Engineer: The target is a flavodoxin from Gammaproteobacteria: MALRIGLFYGSTTCFTEIAAEKIQAQFADGEVELFNIKDVPLQQAEDFDVIIFGLSTWDFGEIQEDWESHWSDIAELELNNKVVALFGMGDQVGYTDWFQDALGMLHDELAANPGTQGCVRIGFWPNQGYDFAASKALTAGDEFFVGLALDEDSQYELSEARIQQWCAQLKEELASV

The starting binder is: MLELLDRFDPQNPAYPVLRELLREHERRGREITRREIKEIADLVQDLYRGSPERDEDLLWRFYQEVKRRAGGRRFR

Predicted complex (target, then binder):
Amino acid sequence: MALRIGLFYGSTTCFTEIAAEKIQAQFADGEVELFNIKDVPLQQAEDFDVIIFGLSTWDFGEIQEDWESHWSDIAELELNNKVVALFGMGDQVGYTDWFQDALGMLHDELAANPGTQGCVRIGFWPNQGYDFAASKALTAGDEFFVGLALDEDSQYELSEARIQQWCAQLKEELASV
Amino acid sequence: MLELLDRFDPQNPAYPVLRELLREHERRGREITRREIKEIADLVQDLYRGSPERDEDLLWRFYQEVKRRAGGRRFR
């Protein structure tokens, strides 16, 4: 039986939505279903075998507004034994001390809650080719981001290649799960 | 920004609303506030989604202009 992949995103300026569409395009037609969390409850993620969450970091490390509205619902999610990958949007030049902080905060929330801490995490992304001062989204030792890190403000031209490479990585990781 | 707006469909209902908002901003002569960014974003998304060609480059160029005028010292 084919894995059901659901992608749930919050987007204020379309760019997270556009990134979600580009991610979907890396998979076969109909393989990835897209959901804007302004339109659906987060609990709909429980219907999928593989969940991708996407969000942008705003201002000084703030969570995108739709994700902020749903934040307390994360504690109610039941995603244990499901596969979860994350991607984030940030601005490493304009907000160099808070790069991808919302991505890191989502990672931490999933790790802290009993219903989600047992999910299988994939899609950790190398911290290479970036120039920022600080981020909440780094693994210990700063080798990886906890998800795909996209920067539409200062590295827009790199996003398609990063998405393509990340999705190829996800397919390899999914084959090993 | 008004020059870039002209590349969107003027028959889209969001067009005259965004046009008036941008003209009002230019008359005031001040930086676009963060609240105004969100108002502009909502309207530009409607224009982008309503366009048959969904021109991502035009959308990106529009947002770069908005950010340049909104952040002042932080976006250069």

Analyst: All structures and binding effects here come from computation rather than measurement.

Engineer: What does K38->D/Y63->P do to the binder?

Analyst: It is predicted to weaken binding. K38, in helix 3, formed a salt bridge with target E65, and Y63, in helix 4, lay against target T13 and F15. The variant has no reliable pose, so charge repulsion and a proline-disrupted helix are only possible explanations.

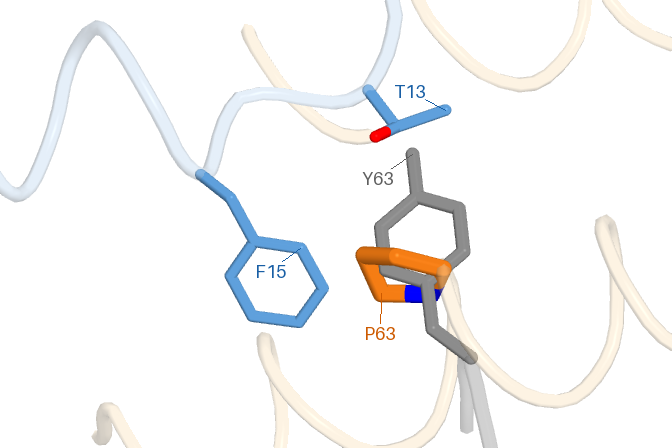
Y63->P beside target T13 and F15, with the old side chain gray, the new one orange and target residues blue. Dashes in these pictures mark polar contacts in a single prediction; a bond that most other predictions lack is treated as absent in the text.

Engineer: And W60->R, in helix 4?

Analyst: Predicted affinity is higher, and this variant becomes the parent. Tryptophan touched target F15 and Y156 and hydrogen-bonded to the backbone of E152. Arginine retains the Y156 contact and the hydrogen bond while adding a salt bridge to E152. Its long, positive side chain probably suits a site that is both aromatic and acidic.

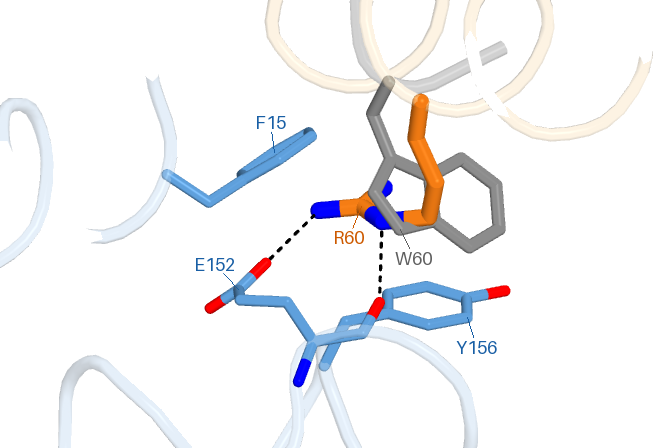
W60->R with target F15, E152 and Y156.

Engineer: How does R34->K/L59->F compare with that parent?

Analyst: The modelled interaction gets much weaker. R34, in helix 3, paired with target D59 and E62, while binder L59, in helix 4, rested on target F15. Lysine may bridge the acids less well, or phenylalanine may be too bulky, but there is no trustworthy pose to check.

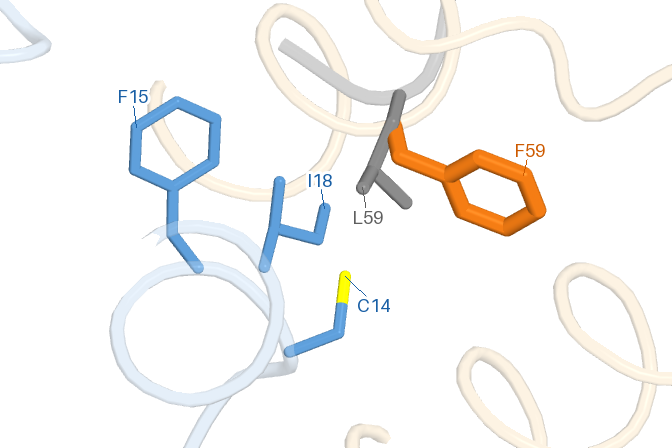
L59->F with target C14, F15 and I18.

Engineer: What about Q45->N, in helix 3?

Analyst: That is predicted to strengthen binding, so it carries forward. Glutamine touched target C14 and hydrogen-bonded to E17. Asparagine bonds to the backbone of target T12 instead and sits against T13 and C14, suggesting that the shorter amide fits this loop better. Binder R76 also gains a salt bridge to target D153.

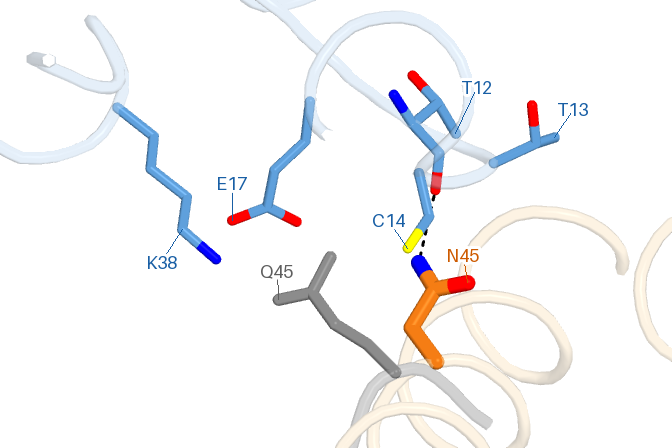
Q45->N with target T12, T13, C14 and E17.

Engineer: What happens with R74->N/R76->F, in the binder's C-terminal tail?

Analyst: The modelled interaction gets stronger, giving a new parent. R74 had a backbone hydrogen bond to target Y95. N74 keeps it, packs against that ring and adds hydrogen bonds to target T57 and D59. F76 trades arginine's salt bridge with target D153 for packing against F15 and E152 and a backbone bond to S56. Binder F75 also gains a backbone bond to target T13. The tail seems better seated, though neither replacement can be credited alone.

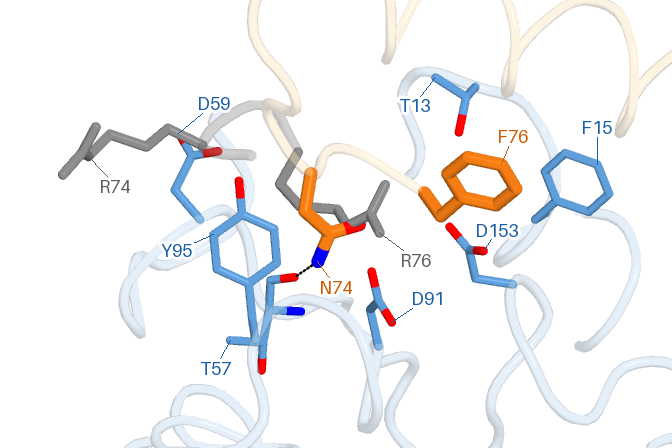
R74->N/R76->F, with the old binder laid onto the new pose, near target T13, F15, T57, D59, Y95 and D153.

Engineer: And R60->G/R73->G?

Analyst: Predicted affinity is far lower. R60 engaged target F15, Y156 and E152, and R73, in the tail, formed a salt bridge with target D59. The glycines only graze the surface. Lost packing and charge pairing probably matter, and glycine may also loosen helix 4.

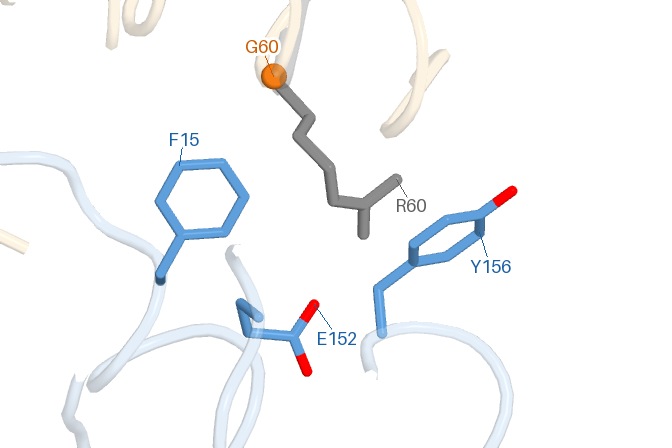
R60->G with target F15, E152 and Y156.

Engineer: What does K38->P do?

Analyst: Predicted binding is essentially unchanged, and the parent stays. Proline gives up the salt bridge to target E65 and hardly reaches the target, while binder A41 settles against target T12. That bridge appears dispensable here, so losing it is unlikely by itself to explain the earlier K38->D/Y63->P result.

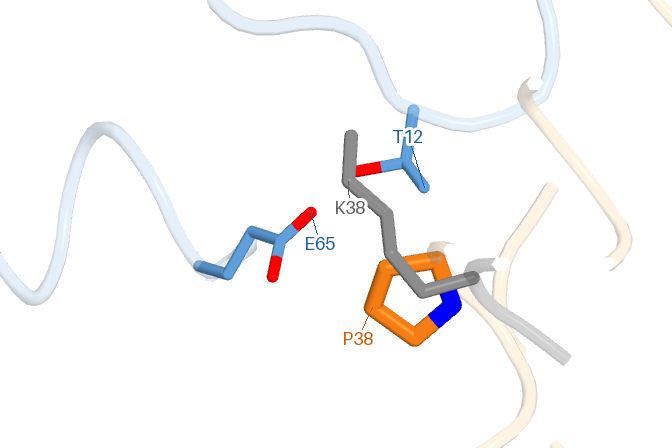
K38->P with target T12 and E65.

Engineer: How about A41->G/F76->Y?

Analyst: This pair is predicted to weaken binding sharply. A41, in helix 3, brushed target T12, and glycine makes no lasting contact. Y76 stays on target F15 and adds hydrogen bonds to W58 and D153, but it leaves E152, and binder R73 loses its bridge to target D59. The hydroxyl may shift the tail, or glycine may destabilize the helix; the contacts do not settle which.

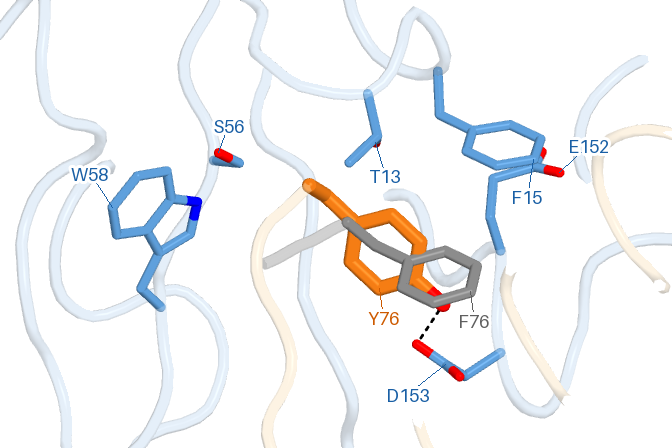
F76->Y with target F15, S56, W58, E152 and D153.

Engineer: What does Y63->K give?

Analyst: A much weaker modelled interaction. Tyrosine lay against target T13, whereas lysine touches F15 and pairs with D153. Meanwhile, binder F75 and F76 lose their backbone bonds to target T13 and S56, and F76 comes off F15. The ring at 63 may help hold the tail in place, a role the new salt bridge does not fill.

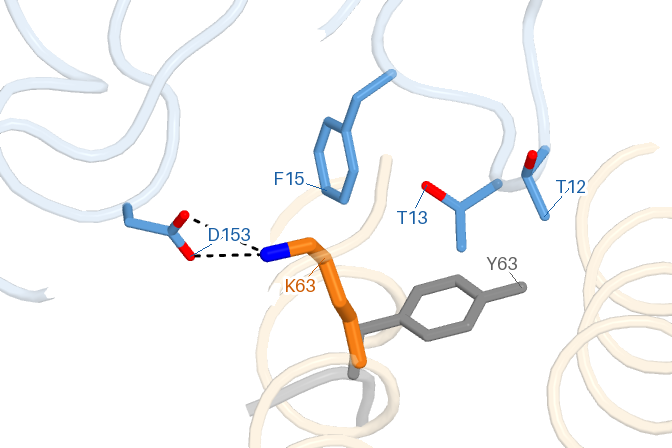
Y63->K with target T12, T13, F15 and D153.

Engineer: And A41->D/R54->W?

Analyst: Predicted affinity is substantially lower. Where alanine just reached target T12, aspartate presses against T12 and T13, and binder N45 loses its hydrogen bond to T12. R54, in the loop before helix 4, paired with target E21, but tryptophan finds no stable partner. Crowding at the threonines and the lost charge pair could both contribute.

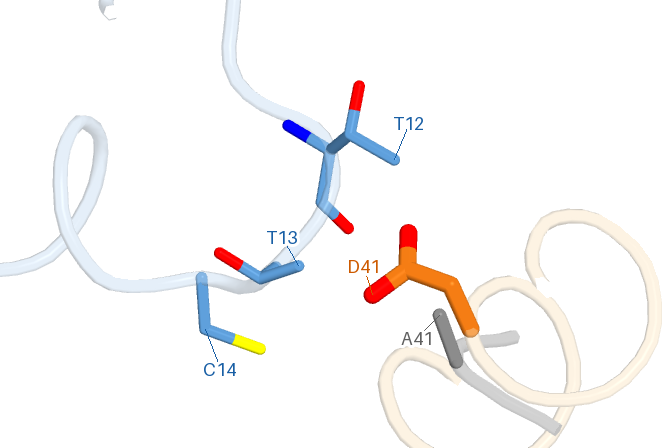
A41->D with target T12, T13 and C14.

Engineer: What about R34->Y/N45->R?

Analyst: The modelled interaction gets weaker. Y34 still lies against target W58, but exchanges arginine's salt bridge with E62 for a hydrogen bond to E65. R45 keeps contact with target C14 and pairs with E17, giving up asparagine's hold on T12 and T13. The new polar contacts apparently do not repay those lost.

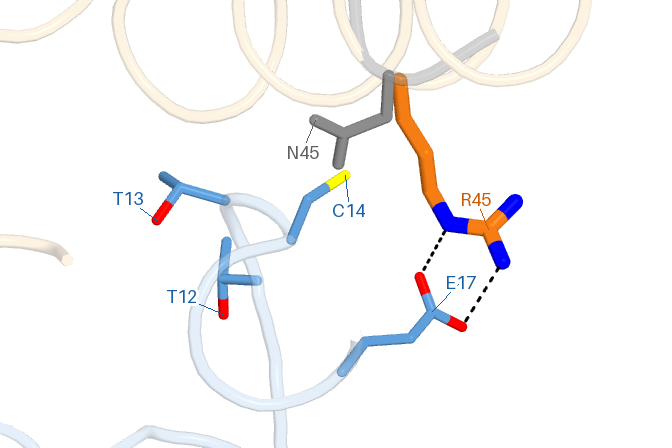
N45->R with target T12, T13, C14 and E17.

Engineer: How does K67->Y fare, in helix 4?

Analyst: Predicted affinity stays about level, so the parent is retained. Lysine formed salt bridges with target D91 and D153, while tyrosine merely skims T13. Binder N74 and Q64 pick up hydrogen bonds to those same acids, which may compensate.

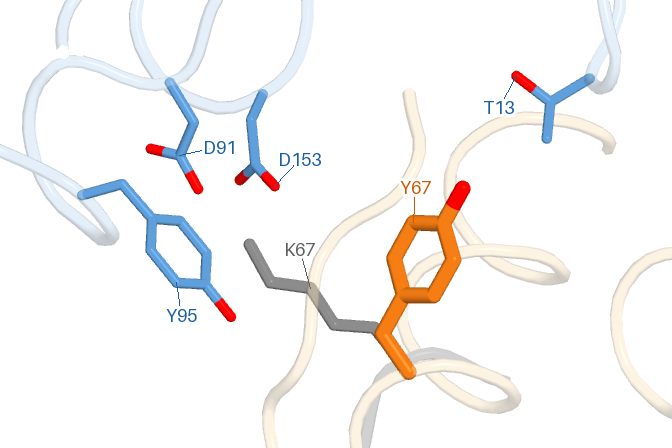
K67->Y with target T13, D91, Y95 and D153.

Engineer: And R49->I/Q64->S?

Analyst: Together they are predicted to weaken binding. R49, in helix 3, paired with target E17, and Q64, in helix 4, had only marginal contact with target D153. Neither new side chain stays in touch with the target. The lost salt bridge is the likelier cause, although this variant does not isolate it.

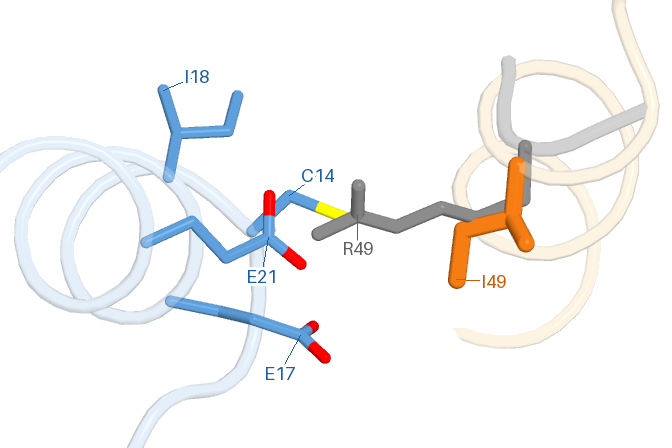
R49->I with target C14, E17, I18 and E21.

Engineer: What does F75->I do in the tail?

Analyst: The modelled interaction hardly changes, and the replacement is not kept. Phenylalanine had packing and backbone hydrogen bonds with target T13 and W58. Isoleucine retains only those with T13, while binder N74 takes up packing against W58. An aromatic ring seems optional here.

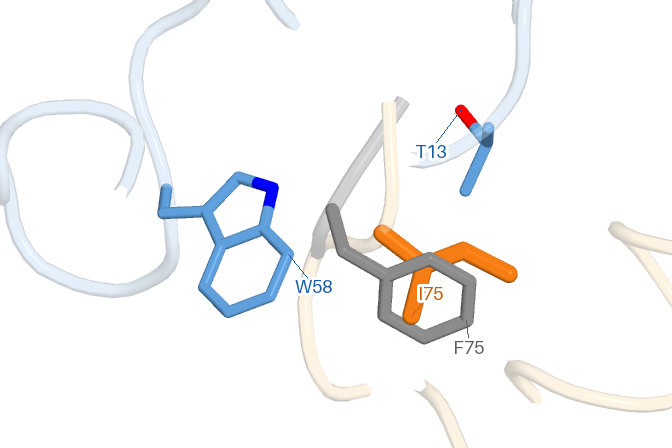
F75->I with target T13 and W58.

Engineer: How about N45->Y/R54->N?

Analyst: Predicted affinity is lower. Y45 touches target C14 and hydrogen-bonds to E17, abandoning T12 and T13, and N54 fails to replace arginine's bridge to target E21. Like glutamine and arginine, tyrosine at 45 reaches toward E17, which hints that a short side chain suits the site, though the loss at 54 could also explain the result.

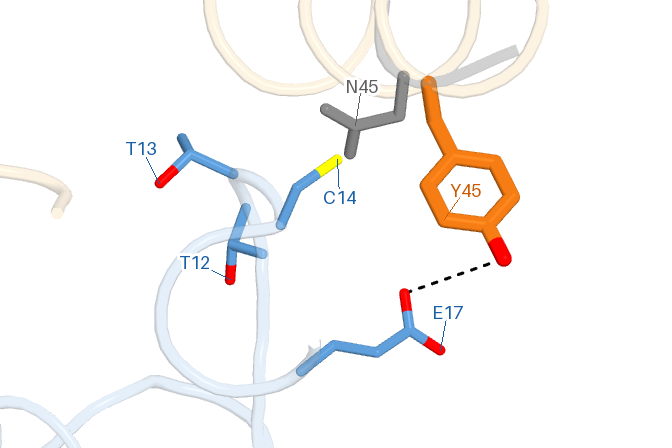
N45->Y with target T12, T13, C14 and E17.

Engineer: And N74->L/F75->I?

Analyst: The combination is predicted to strengthen binding, and it becomes the parent. L74 gives up asparagine's hydrogen bonds to target T57, D59 and Y95 and rests on T13. I75 moves off T13 to sit among target W58, G90, D91 and Y95, while binder F76 switches its backbone bond from target S56 to D153. Since F75->I alone made little difference, leucine seems to enable this arrangement, with nonpolar packing outweighing the lost hydrogen bonds. Whether it needs isoleucine beside it is unknown.

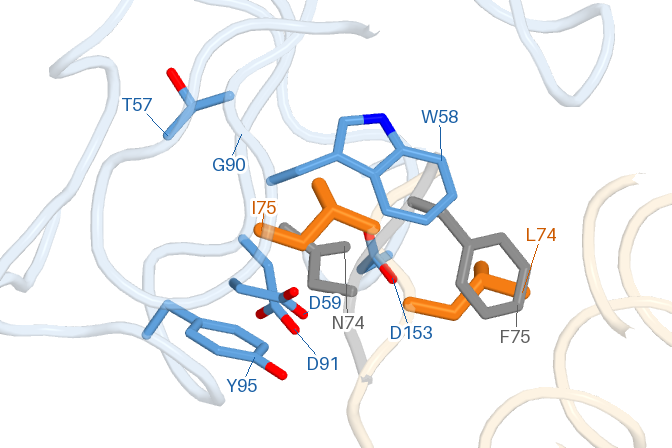
N74->L/F75->I with target T57, W58, D59, G90, D91, Y95 and D153.

Engineer: Which design is best overall?

Analyst: That last variant, which carries Q45->N/W60->R/R74->L/F75->I/R76->F relative to the start. Its predicted affinity is far higher than the starting binder's, and its interface is modelled with confidence.

Its sequence is: MLELLDRFDPQNPAYPVLRELLREHERRGREITRREIKEIADLVNDLYRGSPERDEDLLRRFYQEVKRRAGGRLIF

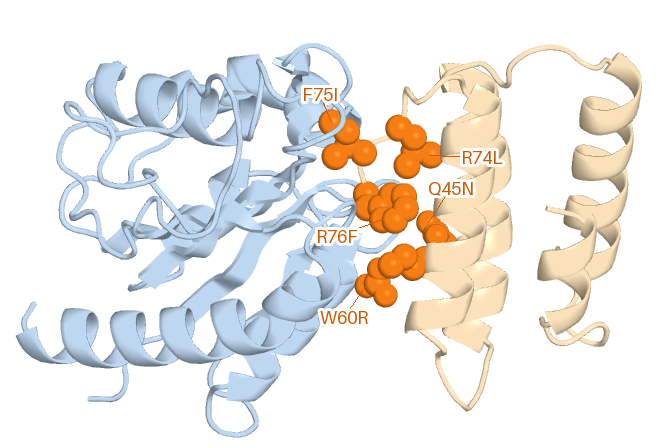
The whole final complex, with the target pale blue, the binder pale orange and side chains that differ from the start as orange spheres.

Engineer: So what does this target want from a binder?

Analyst: The predictions favor nonpolar packing surrounded by positive charges that meet the target's acids. In the tail, that means hydrophobic residues at 74 to 76, against target T13, the W58 and Y95 patch, and F15. On the helices, they favor a short amide at 45 for the backbone of target T12, tyrosine at 63 against T13, and arginine at 60 for E152 and Y156. Binder Y48 and L59 add packing against target I18 and F15.

Arginines at 34, 49, 54 and 73 meet target E62, E17, E21 and D59 and look worth keeping, though each was changed only alongside another residue. The lysines at 38 and 67 appear replaceable.

The predictions argue against lysine at 63 and, less certainly because these came in pairs, against proline at 63, long side chains at 45, glycine or aspartate at 41, phenylalanine at 59, glycine at 60 and tyrosine at 76. A new salt bridge or hydrogen bond is not favored when it dislodges the contacts around it.